Designing a minibinder against Sm protein F

Target, Sm protein F: MSFQPVNPRPFLQARVGTELIIRLKWGQTEYKGKLESIDSYMNVLLRDTEEFIDGKNTGTLGLVLIRCNNILWMGSADSVEMTDLGLR

Starting binder: MKLIVINDLTGETEIYPVKSRREAKRIRKEYEKKYDTQIFIFIDDKGELLLIYFSPGAQNNFPWLNQ

Predicted structure:
Amino acid sequence: MSFQPVNPRPFLQARVGTELIIRLKWGQTEYKGKLESIDSYMNVLLRDTEEFIDGKNTGTLGLVLIRCNNILWMGSADSVEMTDLGLR
Amino acid sequence: MKLIVINDLTGETEIYPVKSRREAKRIRKEYEKKYDTQIFIFIDDKGELLLIYFSPGAQNNFPWLNQ
């Protein structure tokens, strides 16, 4: 019998080239940008990235590497409008 | 819709059919009362990713998936 746990990486890899919103575990910080790549630890590289702190746009950062252990949630920019799932 | 719950330490996985995002949130919150090492993957009826949520203790190194 093969015990094959679900690998979370392919779900995110399928989103490369699309816009994501990523909420960090700290700092009331969100990034919105196009998913450029992920690595095997699900560290995330976004391009054309905007930063939001407490919901306020604080600037454009370009290319941003986000360490996986800092991520609280991430989702498709379309799906984040259903955000009551991920905000508490 | 489905909520996939993965133990970050062991890879143990449960899949919940859910009718709404509120139901998925309820299940996540129940897990978080007991555990802080879970990964939650929410997918729509088409199988597309809606959200991935990481409990605070999740390290995302997936040792059960190493080649």

All structures and effects on binding described here are computed predictions, not measurements.

Problem 1. Are the binder substitutions I4→Q, R28→K and A58→E together good or bad for binding? Solution. Neither, by prediction, so the starting binder remains the template, the best design so far and the basis of the next variant. On the first strand, Q4 trades contact with target F11 for target P5 and a hydrogen bond to the backbone of target V6. In the helix, K28 loses the arginine's bond to target L85, while loop residue E58 only grazes target K25. Gains and losses may cancel.

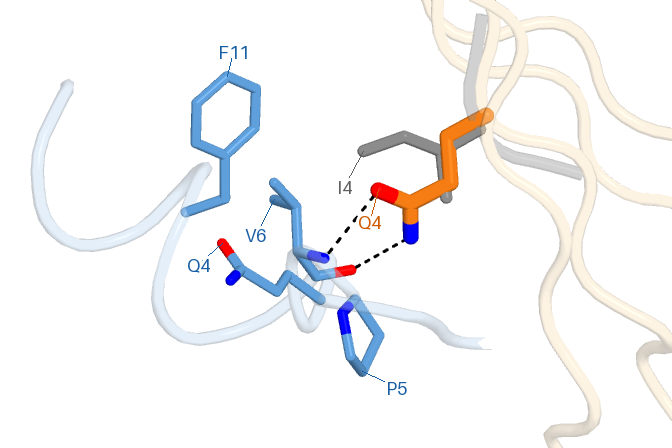
I4→Q beside target P5, V6 and F11, with the old side chain gray, the new one orange and target residues blue. These views use one predicted model apiece and draw its polar contacts as dashes; the text goes by what most predictions agree on, which may be fewer bonds.

Problem 2. How does the variant with T13→V, L51→Q and W64→Y compare with the template in affinity? Solution. It is predicted to fall short. V13 keeps the contact with target V6. On the fourth strand, however, L51 rests against target W73, M74 and L85, whereas Q51 hardly reaches the target, and Y64 gives up target P5. Lost nonpolar contact may be the cause, though no single substitution can be blamed.

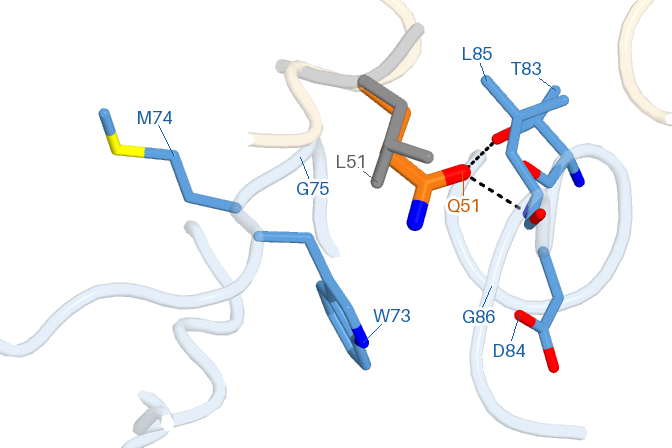
L51→Q with target W73, M74, G75 and L85.

Problem 3. After R21→F, N60→E and W64→Y, how well does the binder bind? Solution. Probably about as well as before, according to the prediction. In the helix, F21 stays against target L85 but cannot keep the salt bridge to target D84. Loop residue E60 swaps a hydrogen bond to target C68 for a salt bridge with target K25, perhaps compensating. This time Y64 retains target P5.

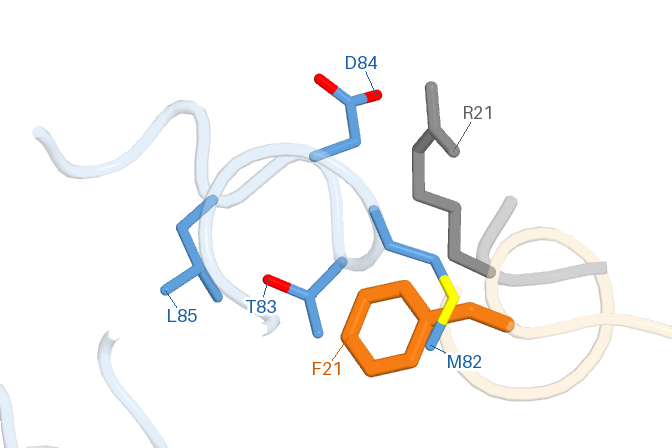
R21→F with target M82, T83, D84 and L85.

Problem 4. Is it correct to say that the variant with L50→Y, I52→V and L65→N outperforms the template? Solution. No, it is predicted to underperform. The fourth strand still pairs with the target, V52 keeping its backbone bond to target M74 and Y50 adding one to target S76. But Y50 leaves target S79, N65 leaves target N7, and the binder loses contacts with target D84 and L85. The extra backbone bond apparently cannot make up for this.

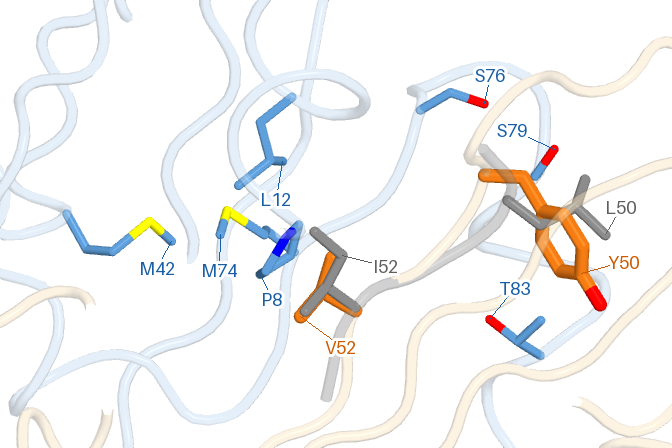
I52→V and L50→Y with target M74, S76 and S79.

Problem 5. Does the variant with K25→V, L49→F, L51→R and I52→S hold the target more tightly? Solution. Seemingly not; its predicted grip is far looser. No reliable bound arrangement emerges, so only the old contacts offer clues. In the template, L49 lies against target F11, L12 and R15, while L51 and I52 cover target M74. A bulkier ring, a charge and a small polar group may together be too much for this largely nonpolar surface.

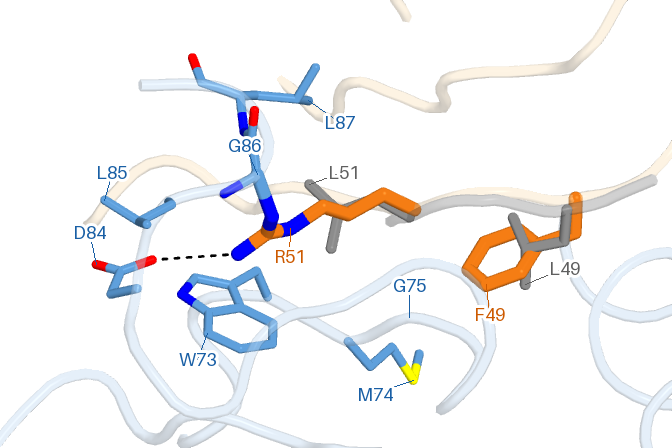
L51→R and L49→F with target W73, M74 and L85.

Problem 6. Are R21→F, L51→G, Y53→F and F62→L good or bad for binding? Solution. Neither, as modelled. G51 gives up most of the leucine's contact, and L62 lets go of target P8 and M42. Meanwhile F21 lies against target E81, M82 and L85, and F53 adds target L87, which may offset the losses. Leucine at binder position 51 thus appears dispensable in some settings.

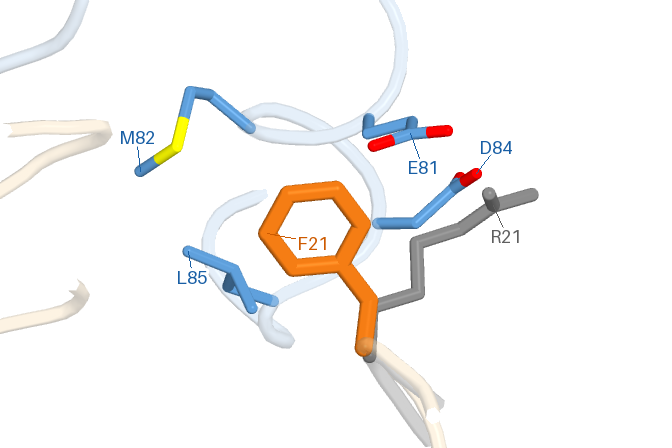
R21→F with target E81, M82, D84 and L85.

Problem 7. How does affinity with K29→R, I43→W, Y53→L and N61→I compare with the template's? Solution. It is predicted to fall far short, and the binder cannot be placed with confidence. Binder positions 29 and 61 have no lasting target contact in the template, so suspicion falls on the others. Tryptophan may crowd target F11, which I43 touches from the third strand, and leucine may suit target W73 less well than the tyrosine ring does.

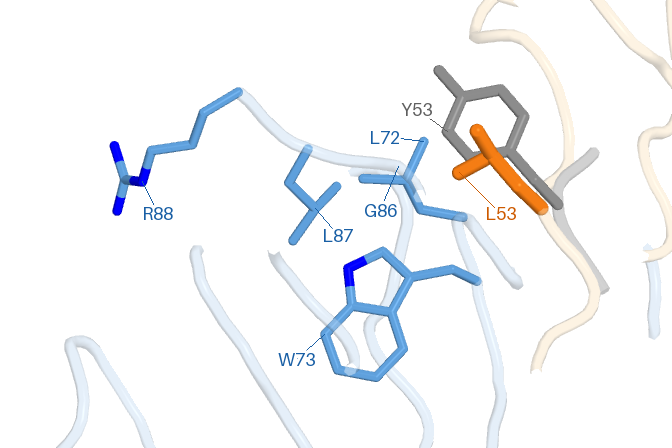
Y53→L with target L72, W73 and L87.

Problem 8. After E32→H, how well does the binder bind? Solution. It is expected to bind about as well as before. Neither side chain at this helix position engages the target steadily. Elsewhere, binder F54 picks up target C68 while some contacts with target D84 and L85 fade, with little net effect.

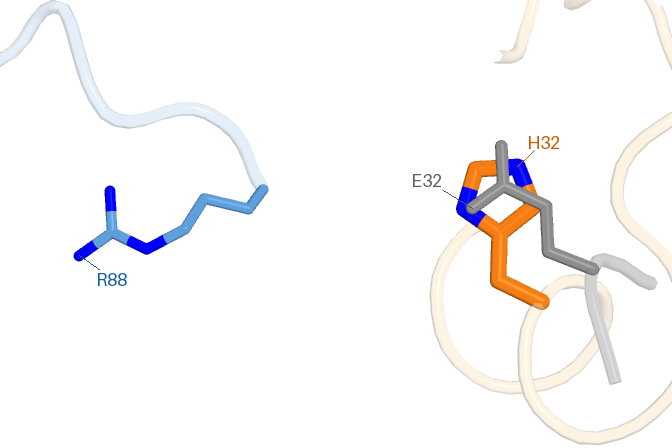
E32→H with target R88.

Problem 9. Is it correct that the variant with R21→N, Y53→M, F54→L and S55→T outperforms the template? Solution. No, its computed binding is weaker. L54 keeps the backbone bond to target L72 but no longer reaches target M74. M53 exchanges target L72 for L87, N21 loses target M82 and the salt bridge, and T55 remains marginal. Removing neighbouring aromatic rings from the fourth strand plausibly thins its cover of the target's strand.

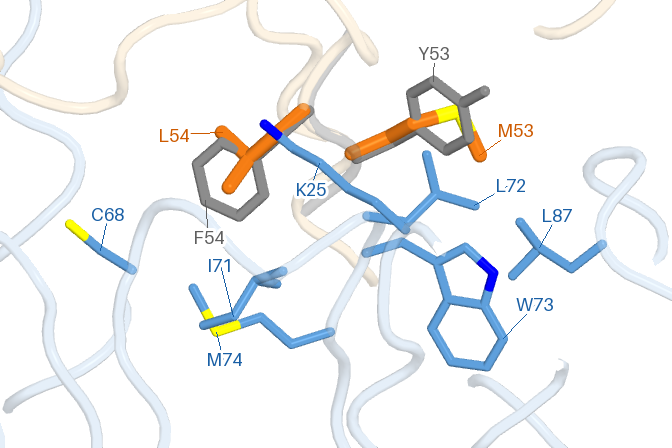
F54→L and Y53→M with target I71, L72, W73, M74 and L87.

Problem 10. Does the variant with E32→R, F62→L and L65→V hold on more tightly? Solution. Seemingly not; its modelled grip stays similar. R32 makes no lasting contact. L62 shifts from target P8 and M42 to target P5, and V65 leaves target N7 for target Y41 and a backbone hydrogen bond with target S40. The binder's terminal loop seems able to settle in comparably useful ways.

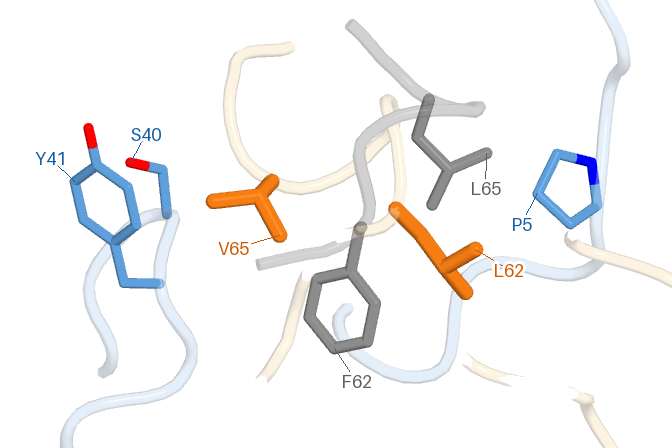
L65→V and F62→L with target P5, S40 and Y41, the old binder overlaid on the new pose.

Problem 11. Are I41→W, Y53→I and L65→I good or bad for binding? Solution. Very bad, by prediction, with no dependable complex to inspect. In the template, third-strand I41 sits against target P8 and F11, where tryptophan may not fit. I53 also removes the ring beside target W73, and I65 alters the residue touching target N7. Their shares of the damage cannot be separated.

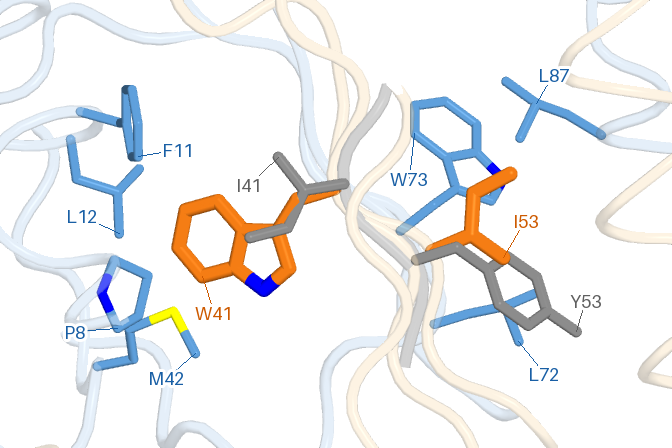
I41→W and Y53→I with target P8, F11, L72 and W73.

Problem 12. How does the F62→Y variant compare with the template in affinity? Solution. The two are predicted to match closely. The ring stays on target P8 and exchanges target M42 for Y41. Polar links from the binder's helix to target D84 and L85 lapse, but overall the added hydroxyl seems to be tolerated without benefit.

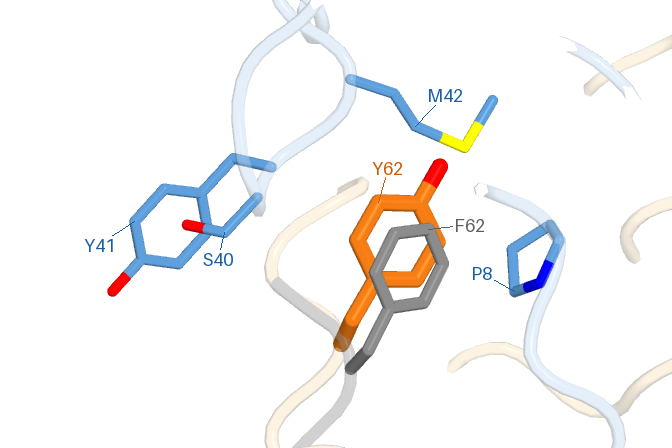
F62→Y with target P8, S40, Y41 and M42.

Problem 13. After Y53→F, how well does the binder bind? Solution. Probably about as well as before, as computed. F53 keeps target W73, although its contact with target L72 and several binder contacts with target L85 disappear. This lone substitution suggests that the tyrosine hydroxyl contributes little.

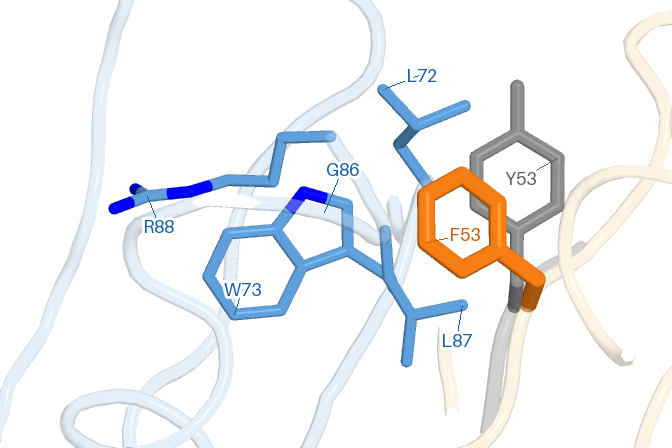
Y53→F with target L72, W73 and L87.

Problem 14. Is it correct that the variant with I4→V, R28→N and L51→N outperforms the template? Solution. No, it is expected to bind less well. The shorter V4 loses target F11, and N28 loses the hydrogen bond to target L85. N51 bonds to the backbone of target T83 but abandons target W73 and M74. That polar contact probably does not repay the lost hydrophobic ones.

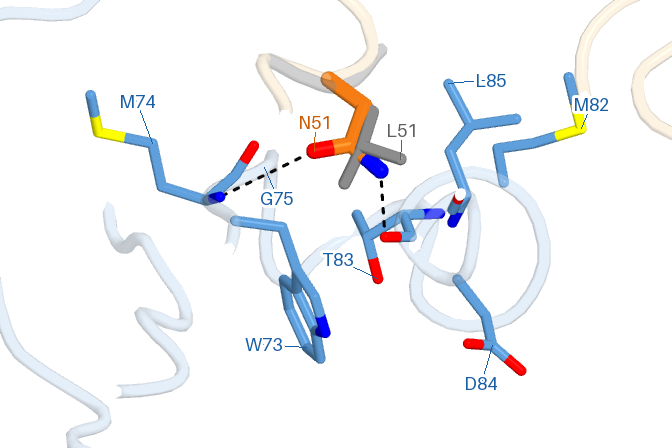
L51→N with target W73, M74, T83 and L85.

Problem 15. Does the variant with L51→Q, I52→M, Y53→R and P56→M hold the target more tightly? Solution. Seemingly yes; predicted binding improves, and this variant becomes the template. M52 keeps the backbone bond to target M74, and its long, flexible side chain also reaches target P8 and M42. Q51 and R53 both lie against target W73, with Q51 touching target L87 and R53 bonding to that residue's backbone. In the loop, M56 meets target K25 and W26 and forms a backbone hydrogen bond with the former. The broader contact probably explains the gain, but credit belongs to the set, especially as Q51 also appears in the weaker variant 2.

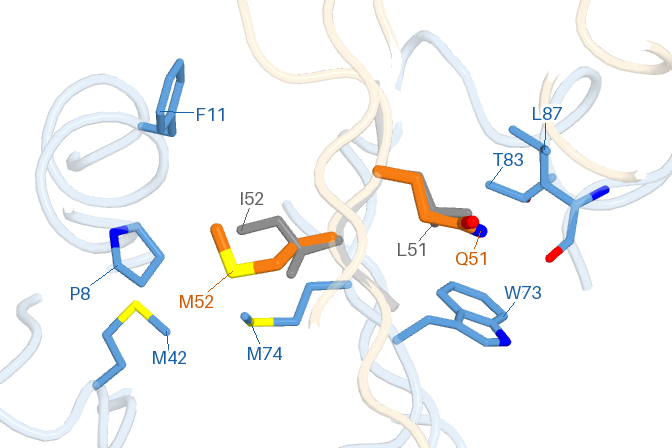
I52→M and L51→Q with target P8, M42, W73, M74 and L87.

Problem 16. Is R21→S good or bad for binding? Solution. Good, by prediction, and S21 joins the template. Before the substitution, R21 touches target M82 and L87, having already lost its salt bridge to target D84. Serine sits against target L85 and L87, and binder I4 regains target V6. With the charge unpaired, a small side chain may let the target's tail settle more comfortably against the helix.

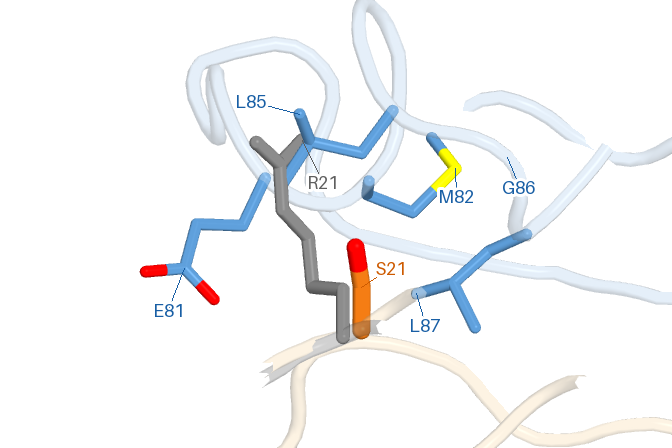
R21→S with target M82, L85, G86 and L87.

Problem 17. How does affinity with I6→E, F42→I and L65→Y compare with the template's? Solution. It is predicted to fall far short. E6 adds target P5 and a hydrogen bond to the backbone of target V6, and Y65 adds target P8. Against that, I42 loses target L87 and binder F54 loses target M42. These losses, or a charge beside nonpolar residues, may be responsible, though the contacts do not fully explain so large a drop.

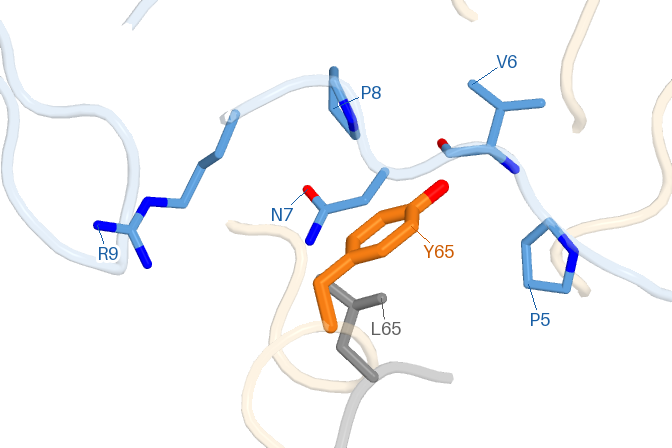
L65→Y with target P5, V6, N7, P8 and R9.

Problem 18. After R22→F, N60→P and P63→K, how well does the binder bind? Solution. Probably better than before, as modelled, and all three substitutions are kept. Their own contacts explain little: F22 only brushes target L85, P60 stays on target C68 without the former hydrogen bond, and K63 makes no lasting contact. Elsewhere, binder S21 gains a bond to the backbone of target L85, while binder E48 loses a salt bridge with target R15. Relocating the proline may favor a loop shape suited to binding.

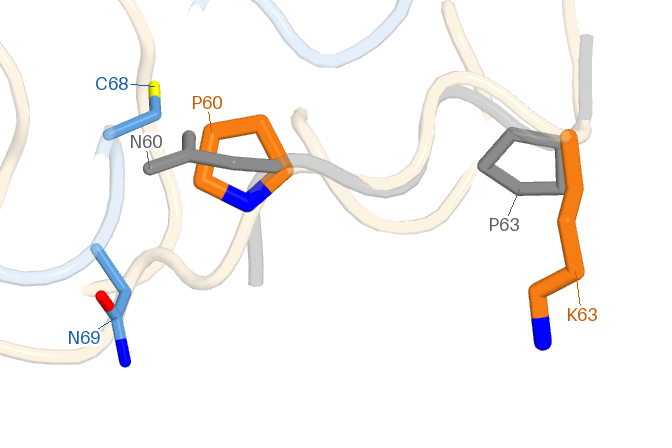
N60→P and P63→K with target C68 and N69.

The best design overall is variant 18, which is predicted to bind far better than the starting binder, with a confidently modelled interface. It carries R21→S, R22→F, L51→Q, I52→M, Y53→R, P56→M, N60→P and P63→K.

Final binder: MKLIVINDLTGETEIYPVKSSFEAKRIRKEYEKKYDTQIFIFIDDKGELLQMRFSMGAQPNFKWLNQ

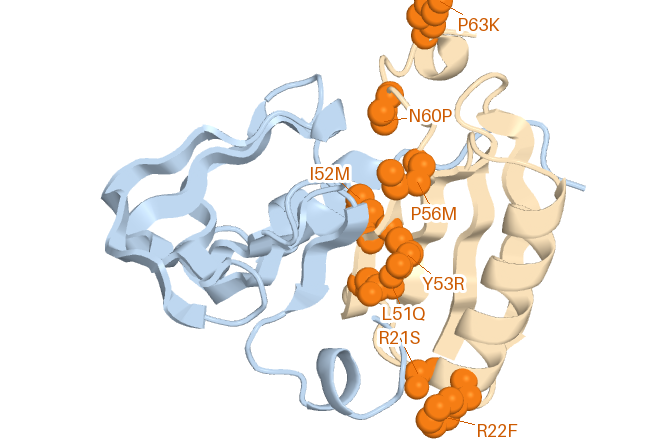
The whole final complex, with the target pale blue, the binder pale orange and side chains that differ from the start as orange spheres.

Against this target, the predictions favor a binder strand that pairs its backbone with target L72 and M74 through positions 54 and 52. Its preferred side chains are a long hydrophobic one at 52, reaching target P8 and M42, and phenylalanine at 54. Alongside M52 and M56, the long polar residues Q51 and R53 suit target W73 and L87, while M56 extends the interface to target K25 and W26.

Around this strand, the predictions favor keeping binder I4, I41, I43 and L49 as an aliphatic cluster on target F11. The target's tail, from L85 to L87, is best met by a small serine at binder position 21, with F42 retained. The binder's terminal loop appears more forgiving, particularly at position 62.

The predictions disfavor variants with bulky rings at binder position 41, 43 or 49, smaller residues at 52, aliphatic residues at 53, or a charge at 6 combined with loss of the ring at 42. Each of these warnings comes from substitutions made in groups, so none is isolated. An added hydrogen bond is no assurance of better predicted binding when hydrophobic contact is lost along the way.